# A nanobody on a helix-turn-helix type 11 domain: reading the interface residue by residue

The target is a helix-turn-helix type 11 domain-containing protein from Nostocaceae.

Target sequence: MTQVNCSTEVRERTEIIISSDMISLYEKQFSRQEVAKELNISVRTLTRYLEFAIGLIPDLSVYVDEFGTLNRRRIDSCHVEYLREVTDLLKNFSKERVISILTRKYSPIEND

Starting nanobody sequence: EVQLVESGGGLVQAGGSLRLSCVASGIVVERHVMAWYRQPPGNERDWVATIFRSNIWYADSVKGRFTVSRDNAKNTLYLQMNSLEPEDTATYYCWDQRRKIWGQGTLVTVSS

In silico complex, binder last:
Amino acid sequence: MTQVNCSTEVRERTEIIISSDMISLYEKQFSRQEVAKELNISVRTLTRYLEFAIGLIPDLSVYVDEFGTLNRRRIDSCHVEYLREVTDLLKNFSKERVISILTRKYSPIEND
Amino acid sequence: EVQLVESGGGLVQAGGSLRLSCVASGIVVERHVMAWYRQPPGNERDWVATIFRSNIWYADSVKGRFTVSRDNAKNTLYLQMNSLEPEDTATYYCWDQRRKIWGQGTLVTVSS
Repeated sequence: MTQVNCSTEVRERTEIIISSDMISLYEKQFSRQEVAKELNISVRTLTRYLEFAIGLIPDLSVYVDEFGTLNRRRIDSCHVEYLREVTDLLKNFSKERVISILTRKYSPIEND
Repeated sequence: EVQLVESGGGLVQAGGSLRLSCVASGIVVERHVMAWYRQPPGNERDWVATIFRSNIWYADSVKGRFTVSRDNAKNTLYLQMNSLEPEDTATYYCWDQRRKIWGQGTLVTVSS
């Protein structure tokens, strides 16, 4: 399954047919309160899921500051989909199974 | 300049133990998502374990046998490998997710 990265893969291919509405969607950012509401979870649960996912989904590293602490950066719109994926997987599978799924899907190994 | 240097590999009998080290410079190991990977001879590099803050994730194949830890004073990541099996034979690599940097690897050979 091909994954889409907000900053890299979409940028390369959508540049030709990007409208102003499409650009606005890619730039949209949400508060953690807004994301928690969208995913129907508490802000505390969202924080736990983000900490869990940071070790499994490399694109989420932007939410860790230089001291190794979660920063207060607003959530990019396409990163909401990573958190939705994590939320949905944890609803259907054990934590151990979710780890296996995500580490395979987001492996850094494909072509150096 | 960021460097990761693995050591502690060698030849060991099945059922034995080894402790691998990854000494880092140019980063603070405590503040980063760090991982161990391994590459069996002639095969692709496989995920072994990841550590971030107080969270540690293990591949199913090593859970219960391998333990990740770190010594923040020495800026060093460890992989304690127990109950080694011939299929654990591989070059073991340290990985820093934030900087996307690999170490050079250390070879572990498990003989039957």

Every structure and every outcome below is computed, not measured, so real binding could turn out differently. Residues are numbered sequentially along each chain.

## CDR1 and CDR2 beside the 64–70 loop

The first variant carries R31Y/F52Y, one substitution in CDR1 and one in CDR2 of the binder. It is expected to be a stronger binder than the starting design, so it becomes the current lead. R31 lies against the target's F67 and G68; Y31 lies against E66 and F67 instead. F52 sits on the target's I54 and V64, and Y52 keeps both while adding a hydrogen bond to the backbone of G68. A likely reason is that tyrosine keeps the aromatic ring and adds a polar group, though the two substitutions are not separated here.

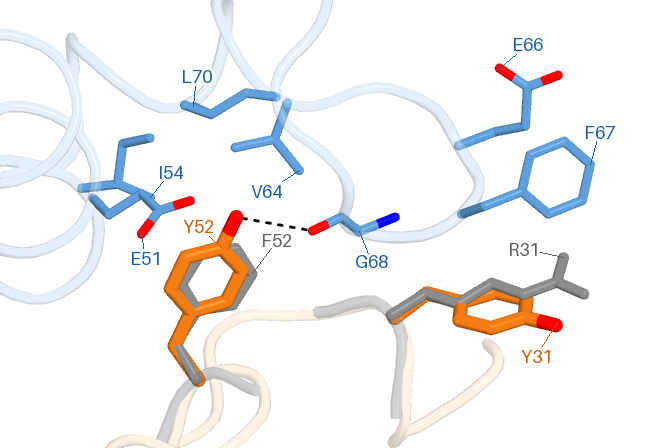
Close-up of R31Y/F52Y near target residues I54, V64, E66, F67 and G68, with the old side chains gray, the new ones orange and the target's residues blue. The close-ups each come from a single predicted structure, whose polar contacts are dashed; the text goes by what most predictions agree on, which may be fewer bonds.

The next variant is V33W/R53G, again pairing CDR1 with CDR2. It is predicted to be a weaker binder, and the lead stays as it was. V33 rests on the target's G55; W33 reaches further, touching P58 and S61 and hydrogen-bonding to the backbone of I54. R53 hydrogen-bonds to T69 and the backbone of G68, whereas G53 has only slight contact with this loop. The whole pose also shifts, and Y31 loses F67 while Y52 loses I54. Glycine has no side chain to replace what arginine offers, which may contribute, but the shift makes it hard to assign the loss to either substitution.

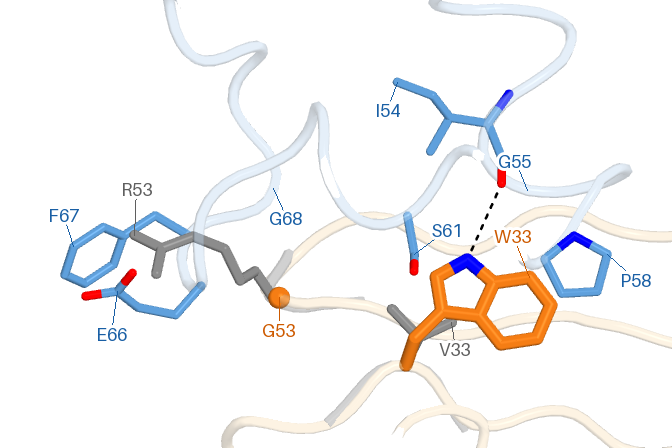
Close-up of V33W/R53G near target residues I54, G55, P58, S61 and F67, with the old binder laid onto the new pose.

Y52D changes a single CDR2 residue of the binder. This variant is expected to be a weaker binder than the current lead, which is kept. Y52 packs against the target's I54 and V64 and hydrogen-bonds to the backbone of G68. D52 gives all of that up for slight contact with E51 and I54. Nearby, R53 gains a hydrogen bond to the backbone of F67, and V33 loses G55. The probable cause is that a small, negatively charged side chain suits neither the greasy I54 and V64 nor the acidic E51.

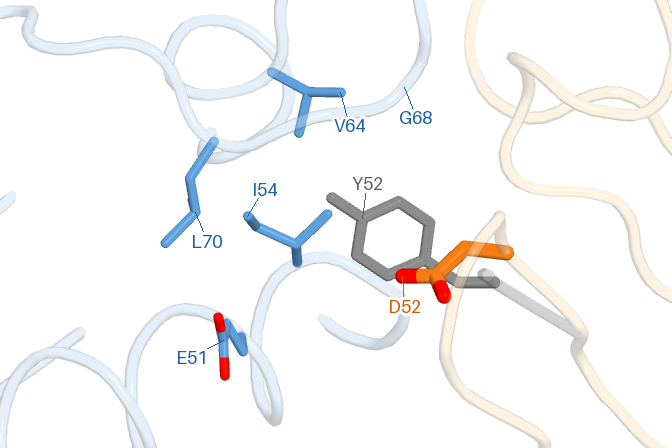
Close-up of Y52D near target residues E51, I54, V64 and G68.

Y31W/V33T alters two CDR1 residues together. The prediction is a much weaker binder, so the lead is unchanged. In the lead, Y31 lies on the target's E66 and F67, and V33 on G55. For the variant, the model does not settle on a pose it can trust, so there are no new contacts to compare. Threonine is more polar than valine and tryptophan is larger than tyrosine, but nothing here shows which change matters, or why the predicted drop is so large.

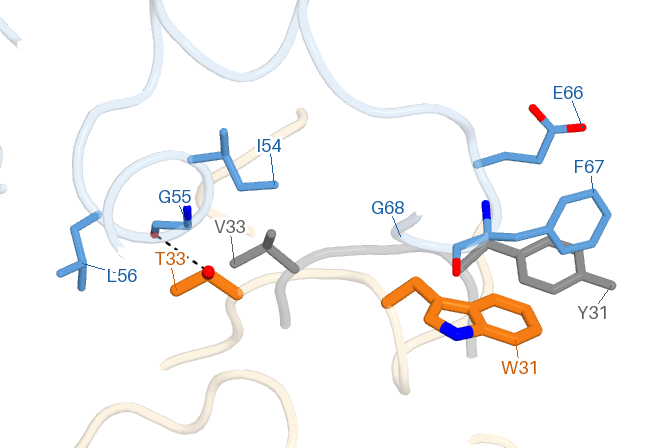
Close-up of Y31W/V33T near target residues G55, E66 and F67.

## CDR3 at D59 and CDR2 at the neighboring helices

K100R swaps one positively charged CDR3 residue for another. The variant is expected to be a stronger binder and becomes the current lead. K100 has no lasting contact with the target, while R100 forms a salt bridge with D59, an acidic helix residue. V33 also gains contact with I54. Since this is a single substitution, the predicted gain belongs to it, and the new pairing of opposite charges is the likely explanation.

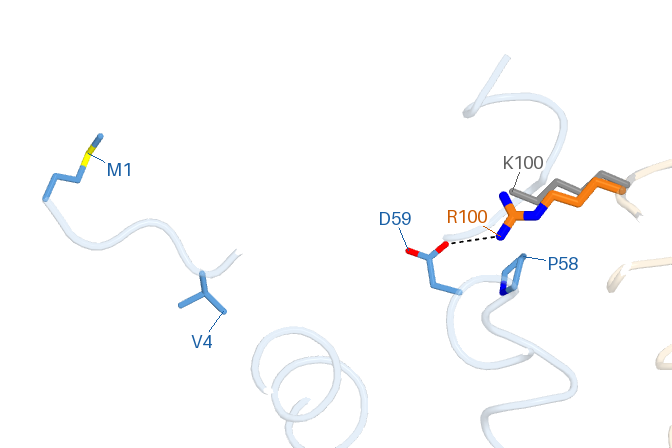
Close-up of K100R near target residues P58 and D59.

R53E/W57I places two substitutions in CDR2. It is predicted to be a much weaker binder than the lead, which now carries Y31, Y52 and R100. W57 sits in a pocket lined by the target's F52, G55, L56 and I99, while R53 has only slight contact with E51, G68 and T69. The variant's modelled pose is too uncertain to read. Glutamate would put a negative charge near the target's E51, and isoleucine is smaller than tryptophan and lacks its ring; either could hurt, and this pair cannot tell them apart.

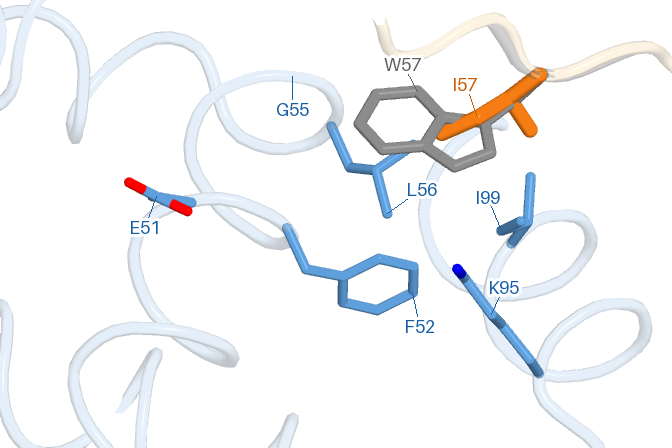
Close-up of W57I near target residues F52, G55, L56 and I99, with the variant laid onto the earlier design's pose.

Y31P/R100S joins a CDR1 substitution to one in CDR3. The result is expected to be a much weaker binder, and the lead remains. Y31 covers the target's E66 and F67, and R100 holds its salt bridge with D59. No reliable pose emerges for the variant, so its contacts are unknown. Serine carries no charge to pair with D59, and proline lacks tyrosine's aromatic ring. Both losses are plausible contributors, but their shares stay unresolved.

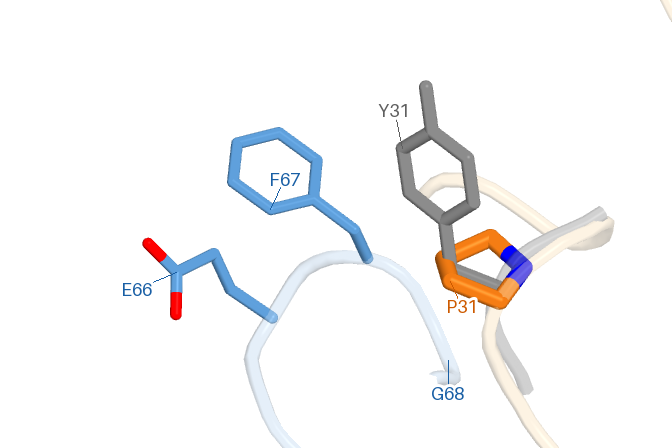
Close-up of Y31P near target residues E66, F67 and G68, with the variant laid onto the earlier design's pose.

R53Y tests CDR2 position 53 on its own. The variant is predicted to be a much weaker binder, and it is not carried forward. In the lead, R53 only grazes the target's E51, G68 and T69, and the model offers no dependable pose with Y53. The substitution removes a positive charge close to the acidic E51, which may matter. Even so, such light contacts do not explain so large a predicted loss.

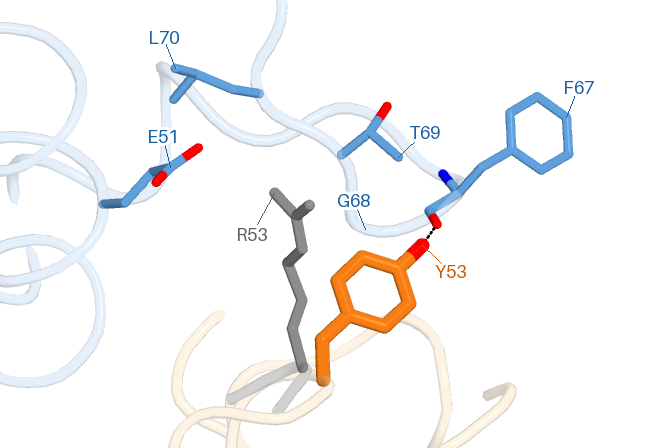
Close-up of R53Y near target residues E51, G68 and T69.

## CDR3 from P58 to D65, with CDR1 and CDR2 alongside

Q97M/R98K changes two adjacent CDR3 residues. It is expected to be a weaker binder than the current lead, which stays in place. Q97 touches the target's P58 and hydrogen-bonds to S61 and to the backbone of I54; M97 keeps only P58. R98 hydrogen-bonds to the backbone of V64 and D65, and K98 keeps only V64. V33 also loses I54. Methionine's nonpolar side chain cannot replace glutamine's hydrogen bonds, a likely part of the loss, although the change at position 98 may share in it.

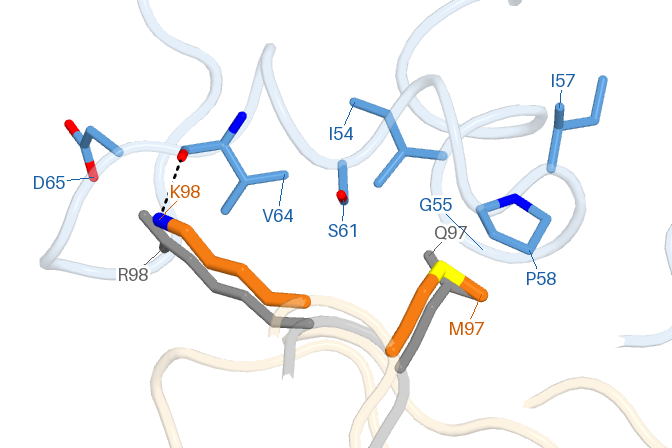
Close-up of Q97M/R98K near target residues I54, P58, S61, V64 and D65.

Y31D/R53P pairs a CDR1 substitution with one in CDR2. The variant is predicted to be a much weaker binder, leaving the lead as it was. Y31 packs against the target's E66 and F67, and R53 has light contact with E51, G68 and T69. The variant yields no pose firm enough to interpret. Aspartate would bring a negative charge toward the acidic E66, and proline removes arginine's positive charge near E51. Both are poor matches on paper, but the pair does not show which one weighs more.

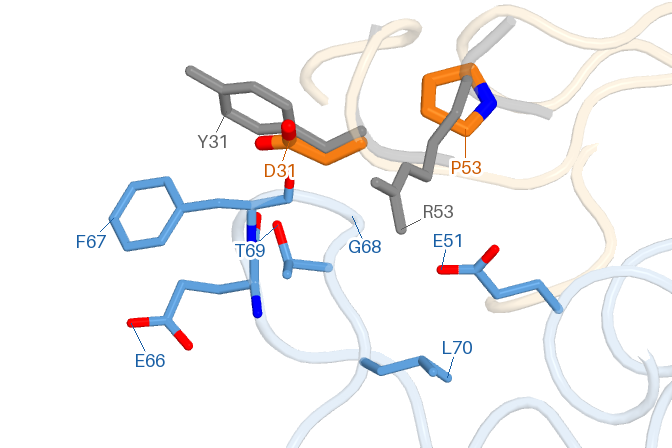
Close-up of Y31D/R53P near target residues E51, E66, F67 and G68, with the variant laid onto the earlier design's pose.

R100D reverses the charge at one CDR3 position. This is expected to be a much weaker binder than the lead. R100 forms the salt bridge with the target's D59, whereas aspartate there would set negative against negative. The model gives no trustworthy pose for the variant, so that repulsion is an inference and not something seen in the contacts. It is nevertheless a simple explanation for a single substitution.

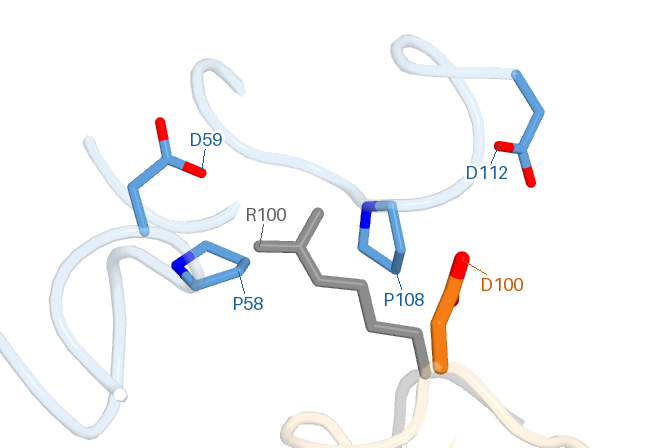
Close-up of R100D near target residues P58 and D59, with the variant laid onto the earlier design's pose.

Y52M/R100L makes one substitution in CDR2 and one in CDR3, both to flexible nonpolar side chains. The variant is predicted to be a much weaker binder, and the lead holds. M52 still packs on the target's I54 and V64 but loses the hydrogen bond to the backbone of G68. L100 has no lasting contact, so the salt bridge with D59 is gone. V33 loses I54 and G55, and Q97 loses S61; the backbone of Y31 gains a hydrogen bond with the backbone of G68. The lost polar and charged contacts probably matter, in proportions this pair leaves open.

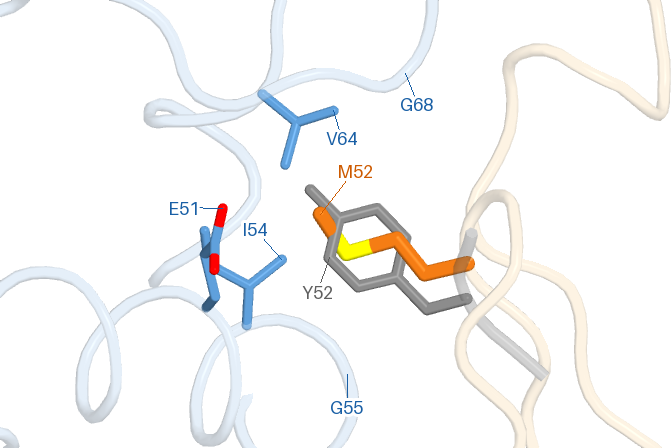
Close-up of Y52M near target residues I54, G55, V64 and G68.

R100M replaces the CDR3 arginine with a long, uncharged side chain. It is expected to be a much weaker binder, so R100 is retained. The salt bridge with the target's D59 disappears, and M100 merely grazes N111. Length without charge does not seem to be enough here, and the missing positive charge is the likely reason.

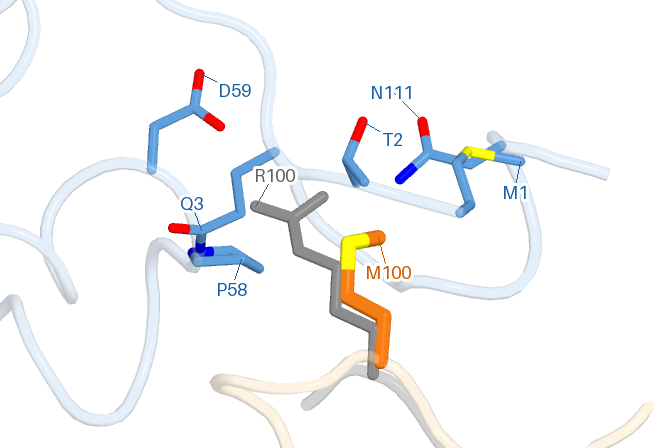
Close-up of R100M near target residues P58, D59 and N111.

## Across CDR2, from I99 to V64, and its surroundings

W57I is a single substitution in CDR2. The variant is predicted to be a much weaker binder than the lead. W57 packs on the target's F52, G55, L56 and I99, and no pose for I57 is reliable enough to compare. Isoleucine is nonpolar too, so the likelier problem is the loss of a large aromatic ring. Tested alone, the substitution is enough to produce a large predicted loss, so the earlier R53E/W57I result does not require a contribution from R53E.

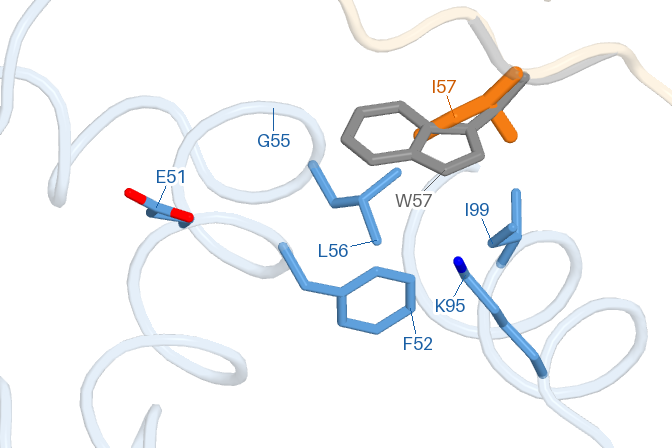
Close-up of W57I near target residues F52, G55, L56 and I99, with the variant laid onto the earlier design's pose.

R100Y puts an aromatic residue at the CDR3 position facing D59. It is expected to be a much weaker binder, and the lead does not change. Y100 does find new neighbors, the target's P58 and P108, and Y37 gains I109. In exchange, the salt bridge with D59 is lost and V33 loses I54. The new packing apparently does not make up for the missing charge pair.

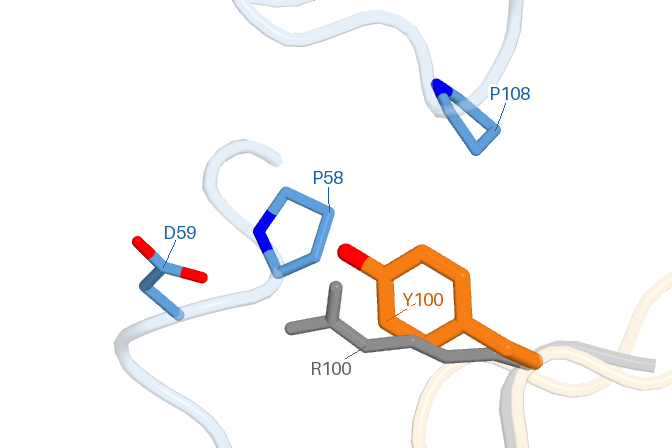
Close-up of R100Y near target residues P58, D59 and P108.

V33N/Y52Q introduces polar side chains in both CDR1 and CDR2. The variant is predicted to be a much weaker binder. V33 rests on the target's I54 and G55; Y52 packs on I54 and V64 and hydrogen-bonds to the backbone of G68. The variant has no confidently modelled pose. Polar asparagine and glutamine are a doubtful match for nonpolar I54 and V64, which may explain the result, but the two effects cannot be separated.

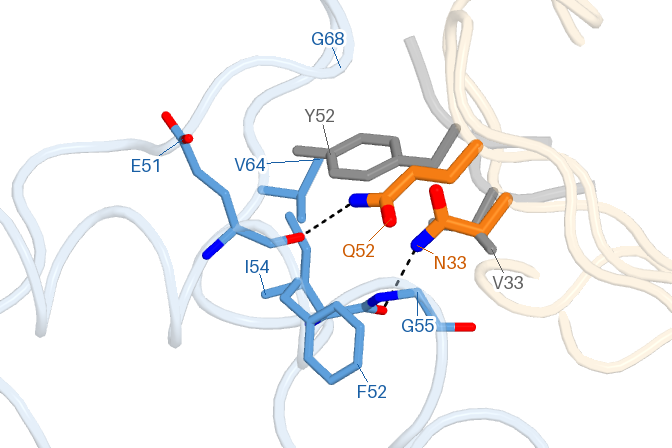
Close-up of V33N/Y52Q near target residues I54, G55, V64 and G68.

W57Y exchanges one aromatic residue for another in CDR2. It is expected to be a stronger binder, and it becomes the current lead. Y57 still packs on the target's F52, L56 and I99. It gives up G55 but gains a hydrogen bond to the backbone of F52. Elsewhere, R98 loses its hydrogen bond to the backbone of V64. The inference is that tyrosine preserves the ring this pocket favors and adds a useful polar group.

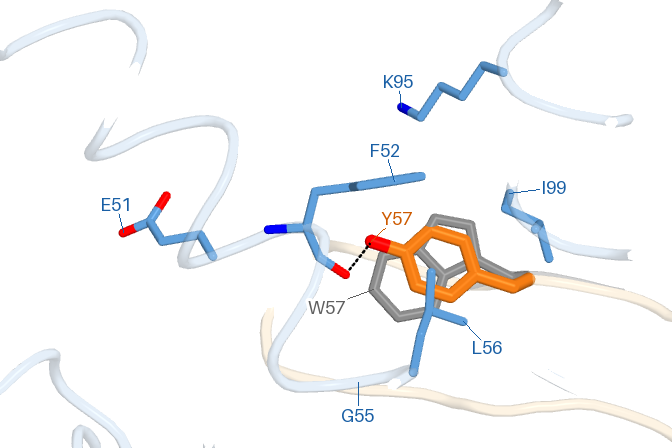
Close-up of W57Y near target residues F52, G55, L56 and I99.

H32A/Y52W combines a CDR1 substitution with one in CDR2. The variant is predicted to be a stronger binder and takes over as the current lead. Neither H32 nor A32 has a lasting contact with the target. W52 keeps I54, V64 and the hydrogen bond to the backbone of G68, and adds packing on E51. R53 gains G68 and R98 gains S61, while V33 loses I54 and G55. The larger aromatic surface of tryptophan is a plausible source of the gain, though H32A is not tested alone.

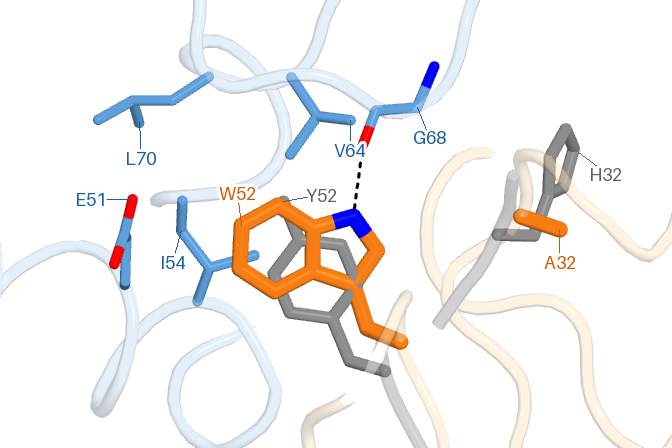
Close-up of H32A/Y52W near target residues E51, I54, V64 and G68.

R53L/Q97L puts leucine at one CDR2 position and one CDR3 position. It is expected to be a much weaker binder, and the lead is kept. R53 packs on the target's G68. Q97 touches P58 and hydrogen-bonds to S61 and the backbone of I54. The variant's pose cannot be read with confidence. Leucine cannot form glutamine's side-chain hydrogen bonds and lacks arginine's charge, so either substitution could contribute.

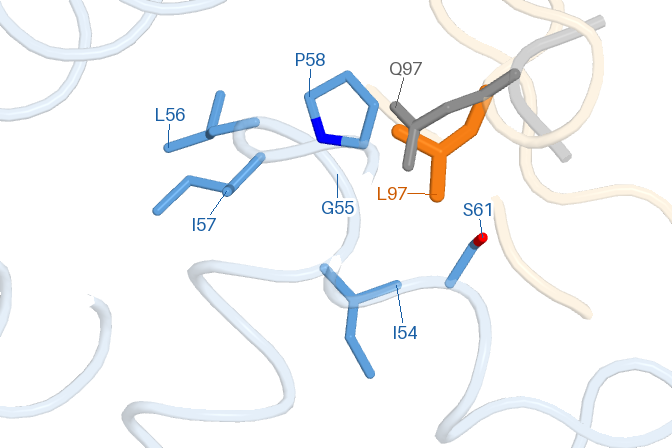
Close-up of Q97L near target residues I54, P58 and S61.

The overall best design is therefore the H32A/Y52W variant, which differs from the start by R31Y, H32A, F52Y and then Y52W, W57Y, and K100R. It is predicted to be a much stronger binder than the starting design, with a confidently modelled interface.

Final nanobody sequence: EVQLVESGGGLVQAGGSLRLSCVASGIVVEYAVMAWYRQPPGNERDWVATIWRSNIYYADSVKGRFTVSRDNAKNTLYLQMNSLEPEDTATYYCWDQRRRIWGQGTLVTVSS

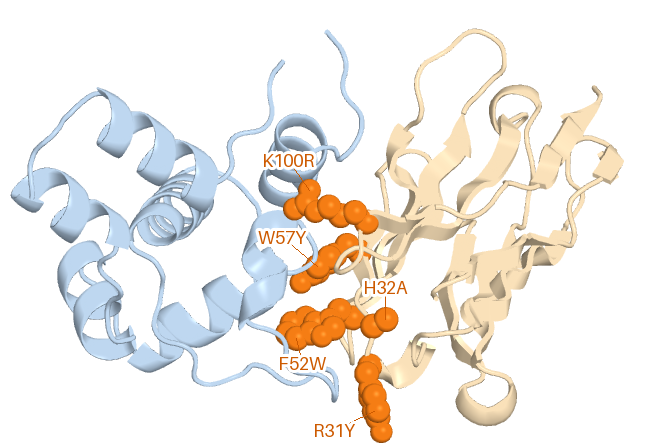
The whole final complex, with the target in pale blue, the binder in pale orange and the side chains that differ from the start as orange spheres.

## What this target wants from a binder

The clearest lesson is at binder position 100. The predictions favor arginine, which pairs with the target's D59. Lysine ranks lower, and aspartate, methionine and tyrosine each cause a large predicted loss on their own. Serine and leucine also appear in much weaker variants, but only alongside other substitutions.

Position 57 calls for an aromatic side chain against F52, L56 and I99. Tyrosine is favored over tryptophan, and isoleucine is best avoided.

Position 52 also favors a large aromatic residue, one that covers I54 and V64 and hydrogen-bonds to the backbone of G68. Tryptophan appears in the best design, with the caution that it arrives together with H32A. Aspartate alone is predicted to weaken binding; methionine and glutamine appear only in weaker pairs.

At position 53, arginine is the safest choice: tyrosine alone is much worse in prediction, and no tested replacement appears in an improved design. Its modest contacts do not fully explain why. At position 97, glutamine offers hydrogen bonds to S61 and the backbone of I54 that nonpolar side chains lack, though methionine and leucine are tested only in pairs. The evidence for arginine at 98 is likewise shared.

Tyrosine at 31 sits well against E66 and F67, but no trial isolates it. Valine at 33 is also kept, with its replacements tried only in pairs, and it has no listed contact in the final model.

Framework residues Y37, R45, W47 and W102, with W95 in CDR3, contact the far side of the site around I99, T103, P108 and I109. None is varied here, so keeping them is a cautious default and not a tested lesson. Overall, the predictions favor aromatic side chains over the nonpolar patches, a positive charge facing D59, and no added negative charge near E51, D59 or E66.